User: The target is the pyrroloquinoline quinone biosynthesis peptide chaperone PqqD, from Alphaproteobacteria.

Target sequence: MKDRILISEESVPKFSSHVKLEFNKQREQWVVLAPEKLMVPDETSVAILKFCDGKSTIRSIIDKLTAQYKAKREVISRDVTGLIQDLADKGFMVTVNEGQD

Starting minibinder: QNNAKAKEAFLRISRADLREALAYYFPGISKKIIEQLVDLVEDVYKKYDDVRTVFVEREQLPDPNVYRYVLTIKSKKGEILLQERLIDYANQ

Predicted starting complex, target first:
Amino acid sequence: MKDRILISEESVPKFSSHVKLEFNKQREQWVVLAPEKLMVPDETSVAILKFCDGKSTIRSIIDKLTAQYKAKREVISRDVTGLIQDLADKGFMVTVNEGQD
Amino acid sequence: QNNAKAKEAFLRISRADLREALAYYFPGISKKIIEQLVDLVEDVYKKYDDVRTVFVEREQLPDPNVYRYVLTIKSKKGEILLQERLIDYANQ
């Protein structure tokens, strides 16, 4: 059984190599792409994923989105962490300091 | 009926866009499988207003001409709204 990457507010998420967030200008549609995999995220997921650049902590992402969406921080935290945990479980997302070194 | 639902429908992938994406990102996918996936996704969009992700993955089976497509659709709460497996006999 493979060890699970656990996501927390201190985590600094980035897409795995070979995974990208892409915008289709013709249809105004965001997708996440990897070999043999396609994911279509909803609007709020796209807002979260745009911050997953390997430079921002989840805490910072949650704080920025809380200001932007005028929702309770607890709700935003659950959305952000849940999405990033799901993508980490699928191998789409990693955190800085994952033991690559 | 609900303006919030109309806004989410605007950001949902259309049948045409999904058809195009499947054909482009999964070379060799049959038209039958494309239409089955598109129909399944549309059915979920019609039934649920809290879709977060539509996820399609392909796995080549031991027969090199046969692929399995797995569609997983999750809600904003992380619940699986639909998971379906389709087998594509690409040479048929």

Model: Every structure and binding outcome here comes from computation, not from experiment.

User: The first round swaps the binder's Arg58 for asparagine. What is the impact on binding strength?

Model: Predicted binding strength decreases sharply with Arg58Asn. Arg58, on the binder's first strand, makes a backbone hydrogen bond and a salt bridge with target Glu36. Asparagine is shorter and uncharged, so losing the salt bridge is a plausible cause, though the variant has no reliable modelled position on the target. The starting design remains the running best.

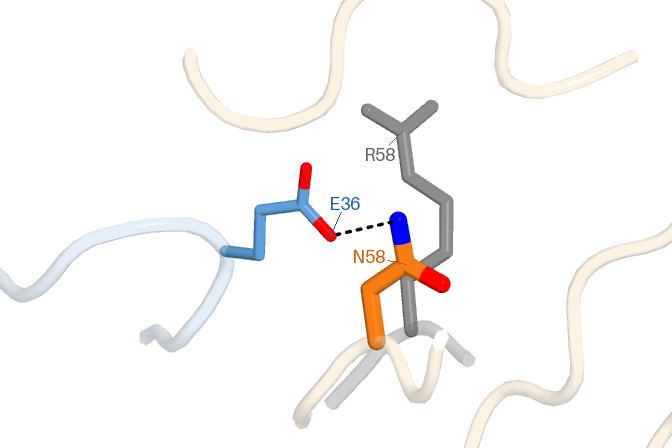
Arg58Asn beside target Glu36, with the old side chain in grey, the new one in orange and the target in blue. In every panel, a dashed line is a polar contact in that particular model; the text follows the consensus of the predictions, so the two can differ.

User: Is Arg52Asp favourable or unfavourable for binding?

Model: Strongly unfavourable in the prediction, so it is dropped. Binder Arg52, also on the first strand, pairs its backbone with target Asp42. It forms salt bridges with the target's Asp42 and Asp79, hydrogen bonds to Thr44 and Ser45, and rests against Leu83. The variant cannot be placed with confidence, but aspartate would presumably be repelled by this acidic patch.

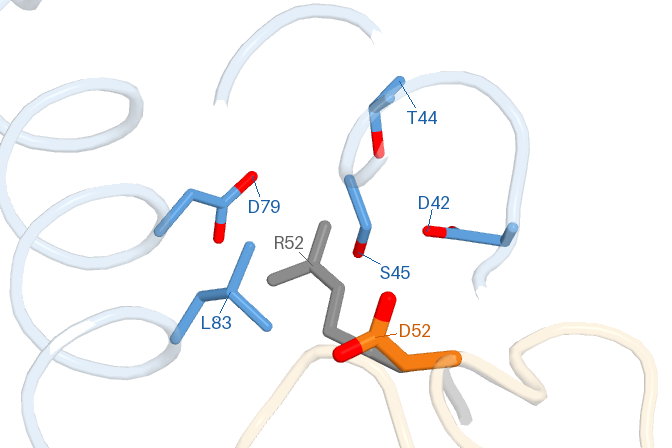
Arg52Asp, laid onto the earlier design's pose, with target Asp42, Thr44, Ser45, Asp79 and Leu83.

User: Does Asp17Glu reduce binding to the target?

Model: No, predicted binding holds. Asp17, on the binder's second helix, lies against target Arg27 and forms a salt bridge with it. Glutamate keeps the charge but only grazes target Arg27 and Gln29, which suggests that this salt bridge contributes little. The running best is unchanged.

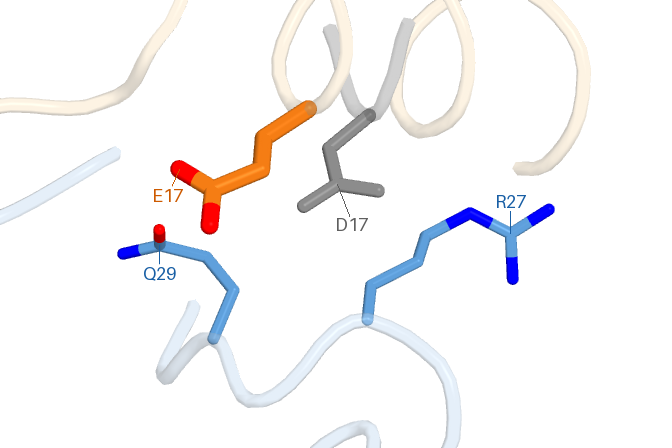
Asp17Glu with target Arg27 and Gln29.

User: What does Phe55Arg do to binding strength?

Model: Computed binding strength falls steeply, and the swap is left behind. Phe55, on the binder's first strand, sits against target Lys37, Met39, Lys90 and Phe92. Arginine keeps all but Lys37, yet brings a positive charge close to Lys90. Repulsion and the loss of a hydrophobic side chain probably outweigh a new contact between binder Phe10 and target Glu43.

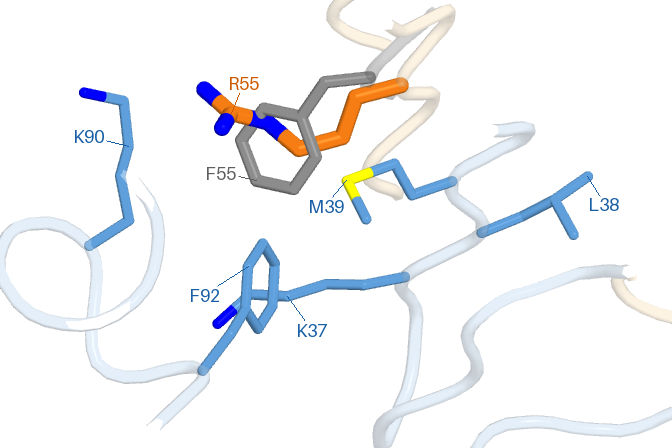
Phe55Arg among target Lys37, Leu38, Met39, Lys90 and Phe92.

User: Does Val51Asn help or hurt binding?

Model: It is predicted to hurt badly, so valine stays. Val51 lies in the binder loop just before Arg52 and only brushes target Asp42, while the variant has no dependable placement. So faint a contact does not explain so large a loss.

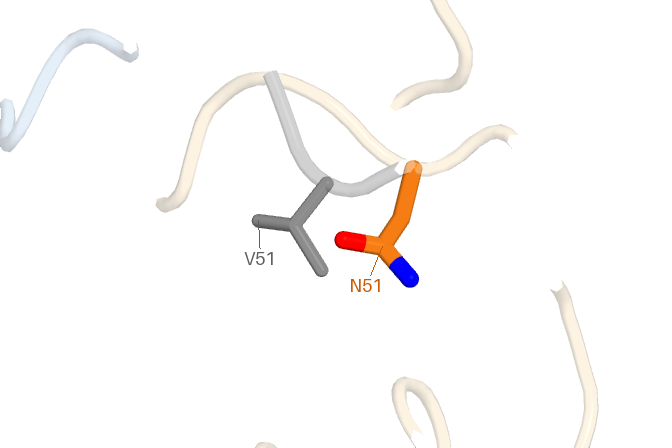
Val51Asn, with no target residue near enough to be drawn.

User: Does Arg52Leu weaken binding?

Model: Yes, it greatly weakens modelled binding and is not kept. Leucine might suit target Leu83, but it cannot replace arginine's salt bridges to target Asp42 and Asp79 or its side-chain hydrogen bonding. With no trustworthy bound arrangement for the variant, that explanation remains an inference.

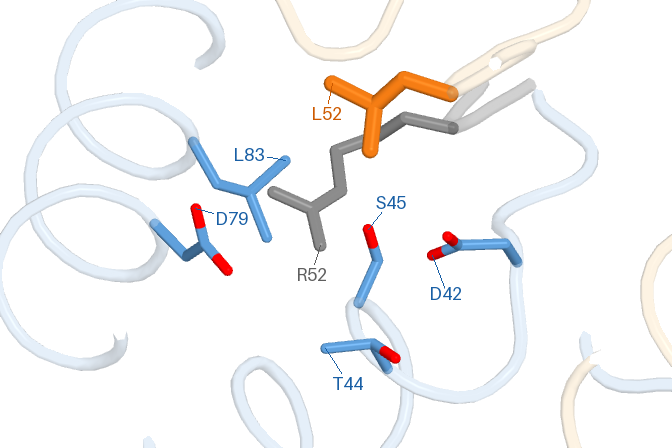
Arg52Leu with target Asp42, Thr44, Ser45, Asp79 and Leu83.

User: How does Thr53Val affect binding strength?

Model: Predicted binding strength decreases, so threonine stays. At this position on the binder's first strand, either residue touches target Met39. The variant even adds packing between binder Lys7 and target Glu43, and between binder Arg58 and target Glu36. Valine replaces a hydroxyl with a methyl group, but the contacts do not show why that costs anything.

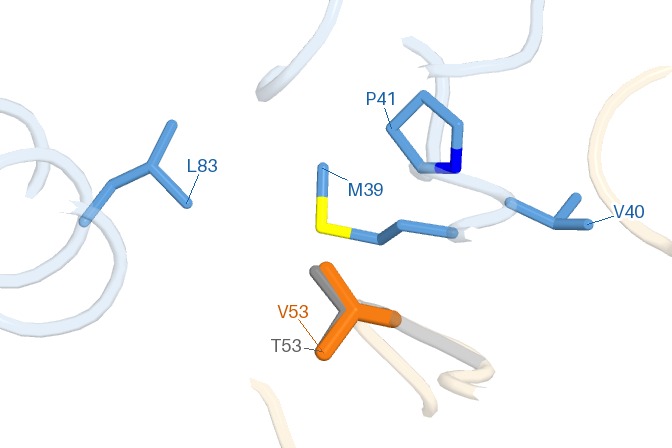
Thr53Val near target Met39, Val40, Pro41 and Leu83.

User: Is Lys74Leu favourable or unfavourable?

Model: Very unfavourable, as computed, and it is set aside. Lys74, on the binder's second strand, forms a salt bridge with target Asp86 despite lying near the like charge of target Lys90. Leucine still touches Asp86 but cannot pair with its charge.

Elsewhere, binder Arg52 loses its backbone bond to target Asp42 and its hydrogen bond to target Ser45, and binder Phe55 leaves target Lys37. New contacts, including a salt bridge from binder Glu57 to target Lys90, apparently fail to compensate.

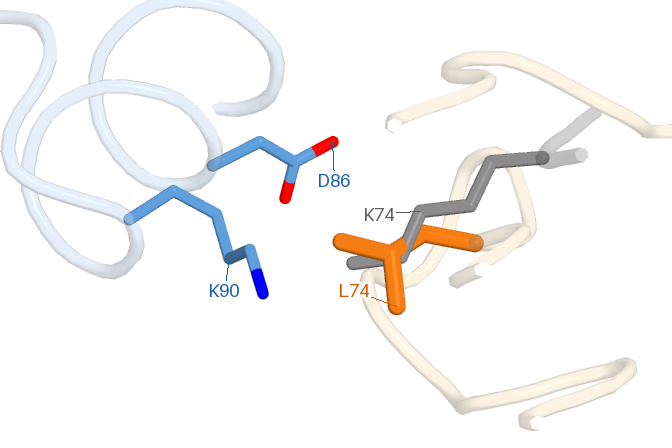
Lys74Leu with target Asp86 and Lys90.

User: Do Tyr25Arg and Arg52Asn together reduce binding?

Model: Yes, the pair reduces predicted binding, and neither is kept. Tyr25, on the binder's second helix, hydrogen bonds to target Glu22 and leans on target Leu33 and Leu38. Arginine gives up Glu22, keeps the leucines, and reaches the target's Lys37 and Ala34 backbone. Binder Ala21, Leu22 and Tyr24 also gain contact with those leucines.

Binder Asn52 retains the bonds to the target's Asp42 backbone and Ser45, but loses the salt bridges and the contacts with Thr44 and Leu83. That loss is a likely cause, though this round does not separate the swaps.

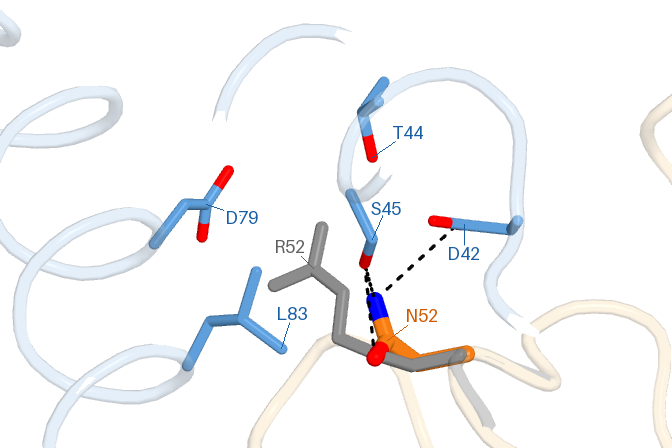
Arg52Asn with target Asp42, Thr44, Ser45, Asp79 and Leu83.

User: What is the impact of Arg58Thr?

Model: Modelled binding strength drops a long way, so arginine stays. Threonine generally suits strands, but like asparagine it cannot form the salt bridge with target Glu36. How the variant would sit is uncertain, though both replacements point to a need for arginine's charge or reach.

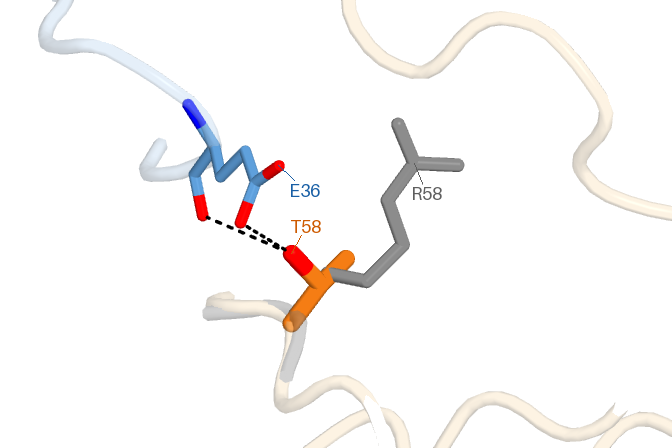
Arg58Thr beside target Glu36.

User: Is Thr53Glu good or bad for binding?

Model: Neither; it looks neutral in the prediction. Glutamate keeps the contact with target Met39 and adds a salt bridge to target Lys90, but also approaches the negative charge of target Asp86. Attraction and repulsion may cancel. The starting design is still the running best.

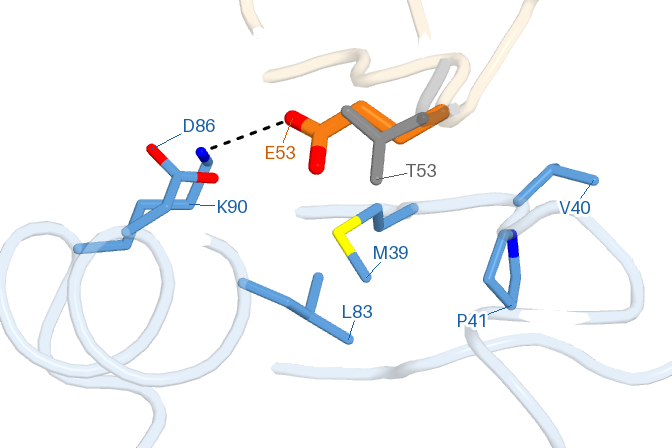
Thr53Glu with target residues including Met39, Asp86 and Lys90.

User: Does Tyr25Gln reduce binding?

Model: No, it increases predicted binding, and this variant becomes the running best. Glutamine gives up tyrosine's hydrogen bond to target Glu22, stays against target Leu33, and hydrogen bonds to the backbone of target Ala34 and Lys37. Its amide can both donate and accept hydrogen bonds, which suits exposed backbone. Binder Ala21 and Leu22 also meet target Leu38, perhaps because the slimmer side chain lets the helix settle closer.

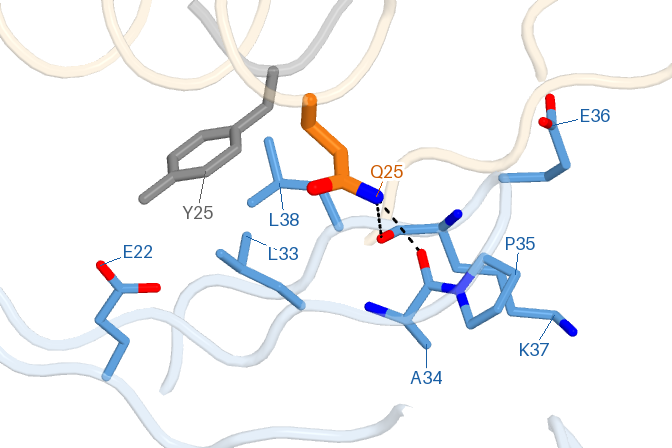
Tyr25Gln with target residues including Glu22, Leu33, Ala34, Lys37 and Leu38.

User: On that running best, how do Phe10Ser and Phe55Leu affect binding strength?

Model: Computed binding strength increases, and both are carried forward. Position 10, on the binder's first helix, makes no lasting target contact as either residue. Binder Leu55 lets go of target Lys37 but keeps target Met39, Lys90 and Phe92, offering them a hydrophobic surface without arginine's charge. Target Lys37 now forms a salt bridge with binder Glu57 and touches binder Gln25. That rearrangement may help, but neither swap can be credited alone.

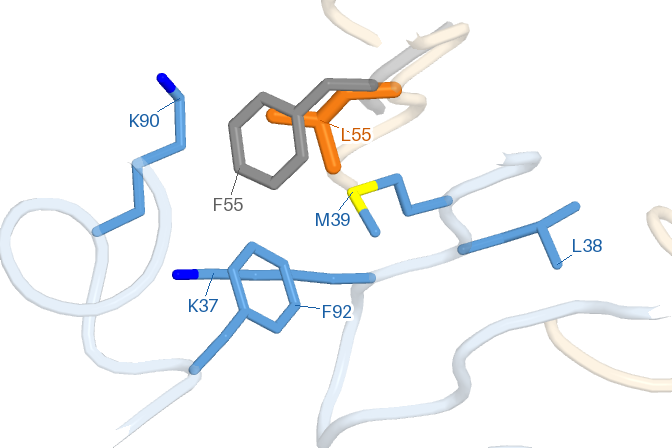
Phe55Leu among target Lys37, Leu38, Met39, Lys90 and Phe92.

User: Is Ala21Trp with Val51His favourable or unfavourable?

Model: Unfavourable, by prediction, so the running best stands. On the binder's second helix, Ala21 touches target Leu38, and tryptophan extends that to target Val31 and Leu33. Binder His51, like valine, only skims target Asp42, while binder Arg52 gains packing there. However, binder Gln25 loses its packing against target Lys37 and Leu38. The bulky ring may crowd it, or the histidine may be responsible, since binder position 51 is also sensitive to asparagine.

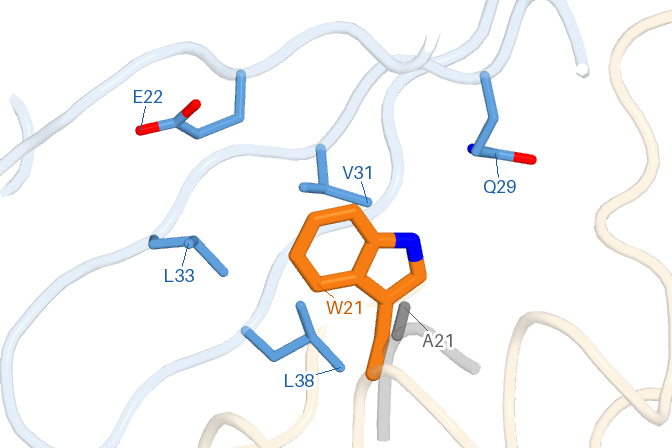
Ala21Trp with target Glu22, Gln29, Val31, Leu33 and Leu38.

User: Do Leu55Pro and Lys74Arg weaken binding?

Model: Yes, expected binding is far weaker, and both are dropped. Binder Pro55 keeps target Met39 but loses target Lys90 and Phe92, and proline tends to distort strands. Binder Arg74 loses the salt bridge to target Asp86 while remaining near the positive Lys90. The bridge from binder Glu57 to target Lys37 also disappears. Either swap could account for the damage.

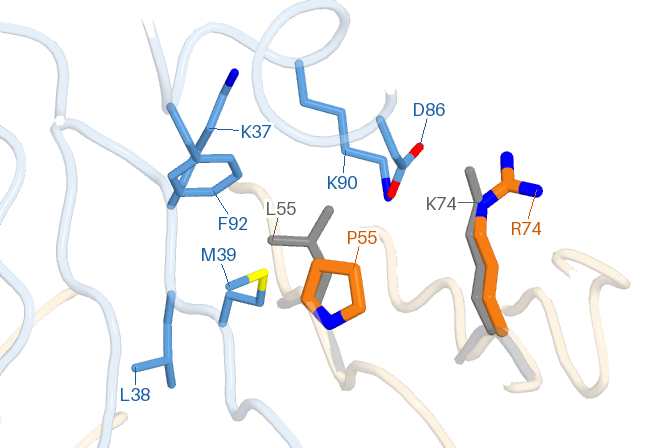
Leu55Pro and Lys74Arg with target residues including Lys37, Met39, Asp86, Lys90 and Phe92.

User: What do Asp17Asn and Val54Met do to binding strength?

Model: Predicted binding strength is essentially unaffected, and neither is adopted. Binder Asn17 stays against target Arg27, with a hydrogen bond in place of the salt bridge. On the binder's first strand, Met54 keeps valine's backbone bond to target Val40 and adds packing there, while binder Ile13 loses touch with target Gln29. These changes may each be minor, or they may offset one another.

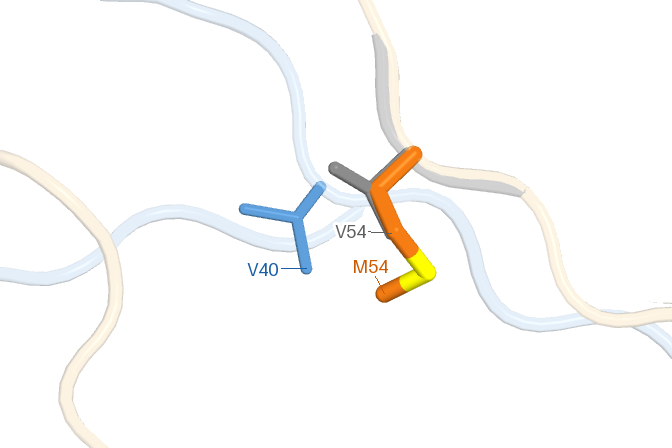
Val54Met beside target Val40.

User: Does Arg52Asn with Val54Tyr help or hurt?

Model: The pair hurts modelled binding severely and is discarded. Binder Tyr54, like methionine, keeps the backbone bond and lies against target Val40. Binder Asn52 again forfeits the salt bridges to target Asp42 and Asp79 and the hydrogen bond to target Thr44. Binder Arg12 picks up contact with Asp42, while binder Gln25 parts from target Leu38. The other swaps at position 52 make the missing arginine the likelier cause, though tyrosine may contribute.

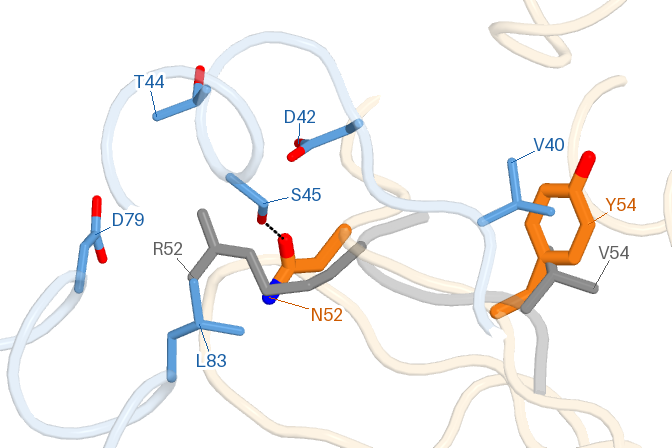
Arg52Asn and Val54Tyr with target Val40, Asp42, Thr44, Ser45, Asp79 and Leu83.

User: Does Ile13Tyr reduce binding?

Model: No, computed binding holds. Ile13, in a binder loop, rests on target Gln29 and Val40, whereas tyrosine makes only glancing contact with target Arg27 and Glu28. Binder Asp17 takes up contact with Gln29, which may soften the loss. The running best keeps isoleucine.

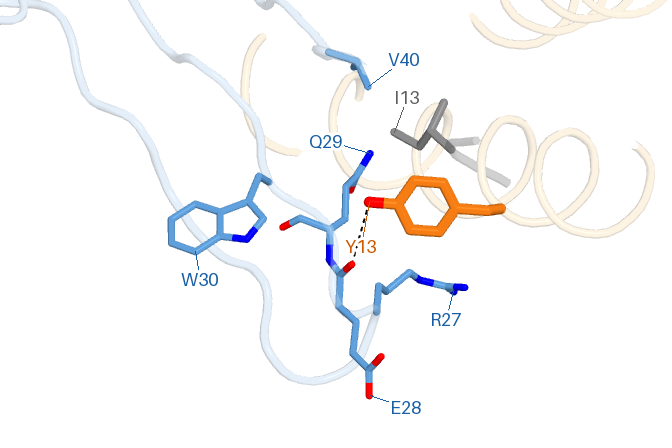
Ile13Tyr with target Arg27, Glu28, Gln29, Trp30 and Val40.

User: What is the impact of Asp17Phe on binding strength?

Model: Predicted binding strength increases, and the swap joins the running best. Phenylalanine gives up the salt bridge to target Arg27 but still lies against it, and also covers target Asn24, Gln29, Val31 and Val40. Binder Ile13 loses target Gln29, and binder Ala21 and Leu22 lose target Leu38. Since glutamate changes little here, as does asparagine in its paired swap, burying this partly hydrophobic surface seems worth more than a polar link to Arg27.

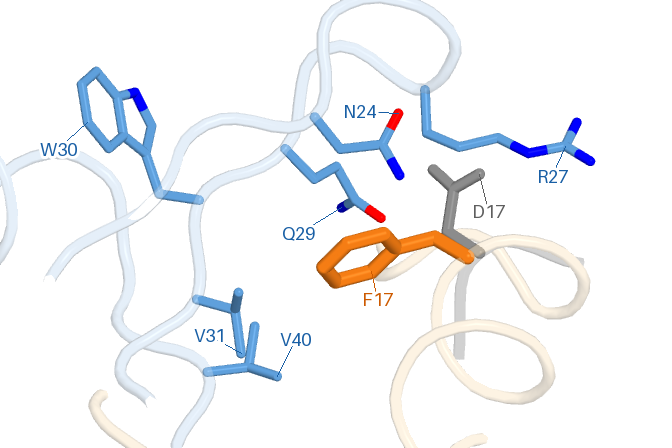
Asp17Phe with target Asn24, Arg27, Gln29, Trp30, Val31 and Val40.

User: Which design is best overall?

Model: The one carrying Phe10Ser, Asp17Phe, Tyr25Gln and Phe55Leu. Its predicted binding ranks far above the starting design's, and its interface is modelled with confidence.

Final sequence: QNNAKAKEASLRISRAFLREALAYQFPGISKKIIEQLVDLVEDVYKKYDDVRTVLVEREQLPDPNVYRYVLTIKSKKGEILLQERLIDYANQ

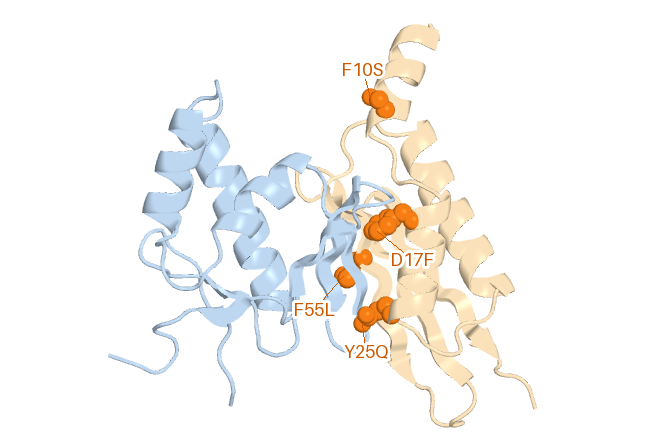
The whole final complex, with the target in pale blue, the binder in pale orange and the side chains that differ from the start as orange spheres.

User: What does this target want from a binder?

Model: The predictions favour a binder strand whose positions 52, 54, 56 and 58 pair with the backbone of target Asp42, Val40, Leu38 and Glu36. They also favour positive side chains facing the target's acids: binder Arg52 for Asp42 and Asp79, Arg58 for Glu36, and Lys74 for Asp86. Binder position 55 does best with a hydrophobic residue such as leucine against target Lys90 and Phe92, with binder Glu57 nearby to pair with target Lys37.

On the binder's second helix, they favour phenylalanine at 17, covering target Val31 and Val40, and glutamine at 25, bonding to the backbone of target Ala34 and Lys37. Binder position 13 tolerates tyrosine, and 53 accepts threonine or glutamate better than valine.

They argue against removing those positive anchors, putting a positive charge at binder position 55, or placing asparagine at 51. Proline at 55 and tryptophan at 21 are also suspect, though each appears only alongside another swap.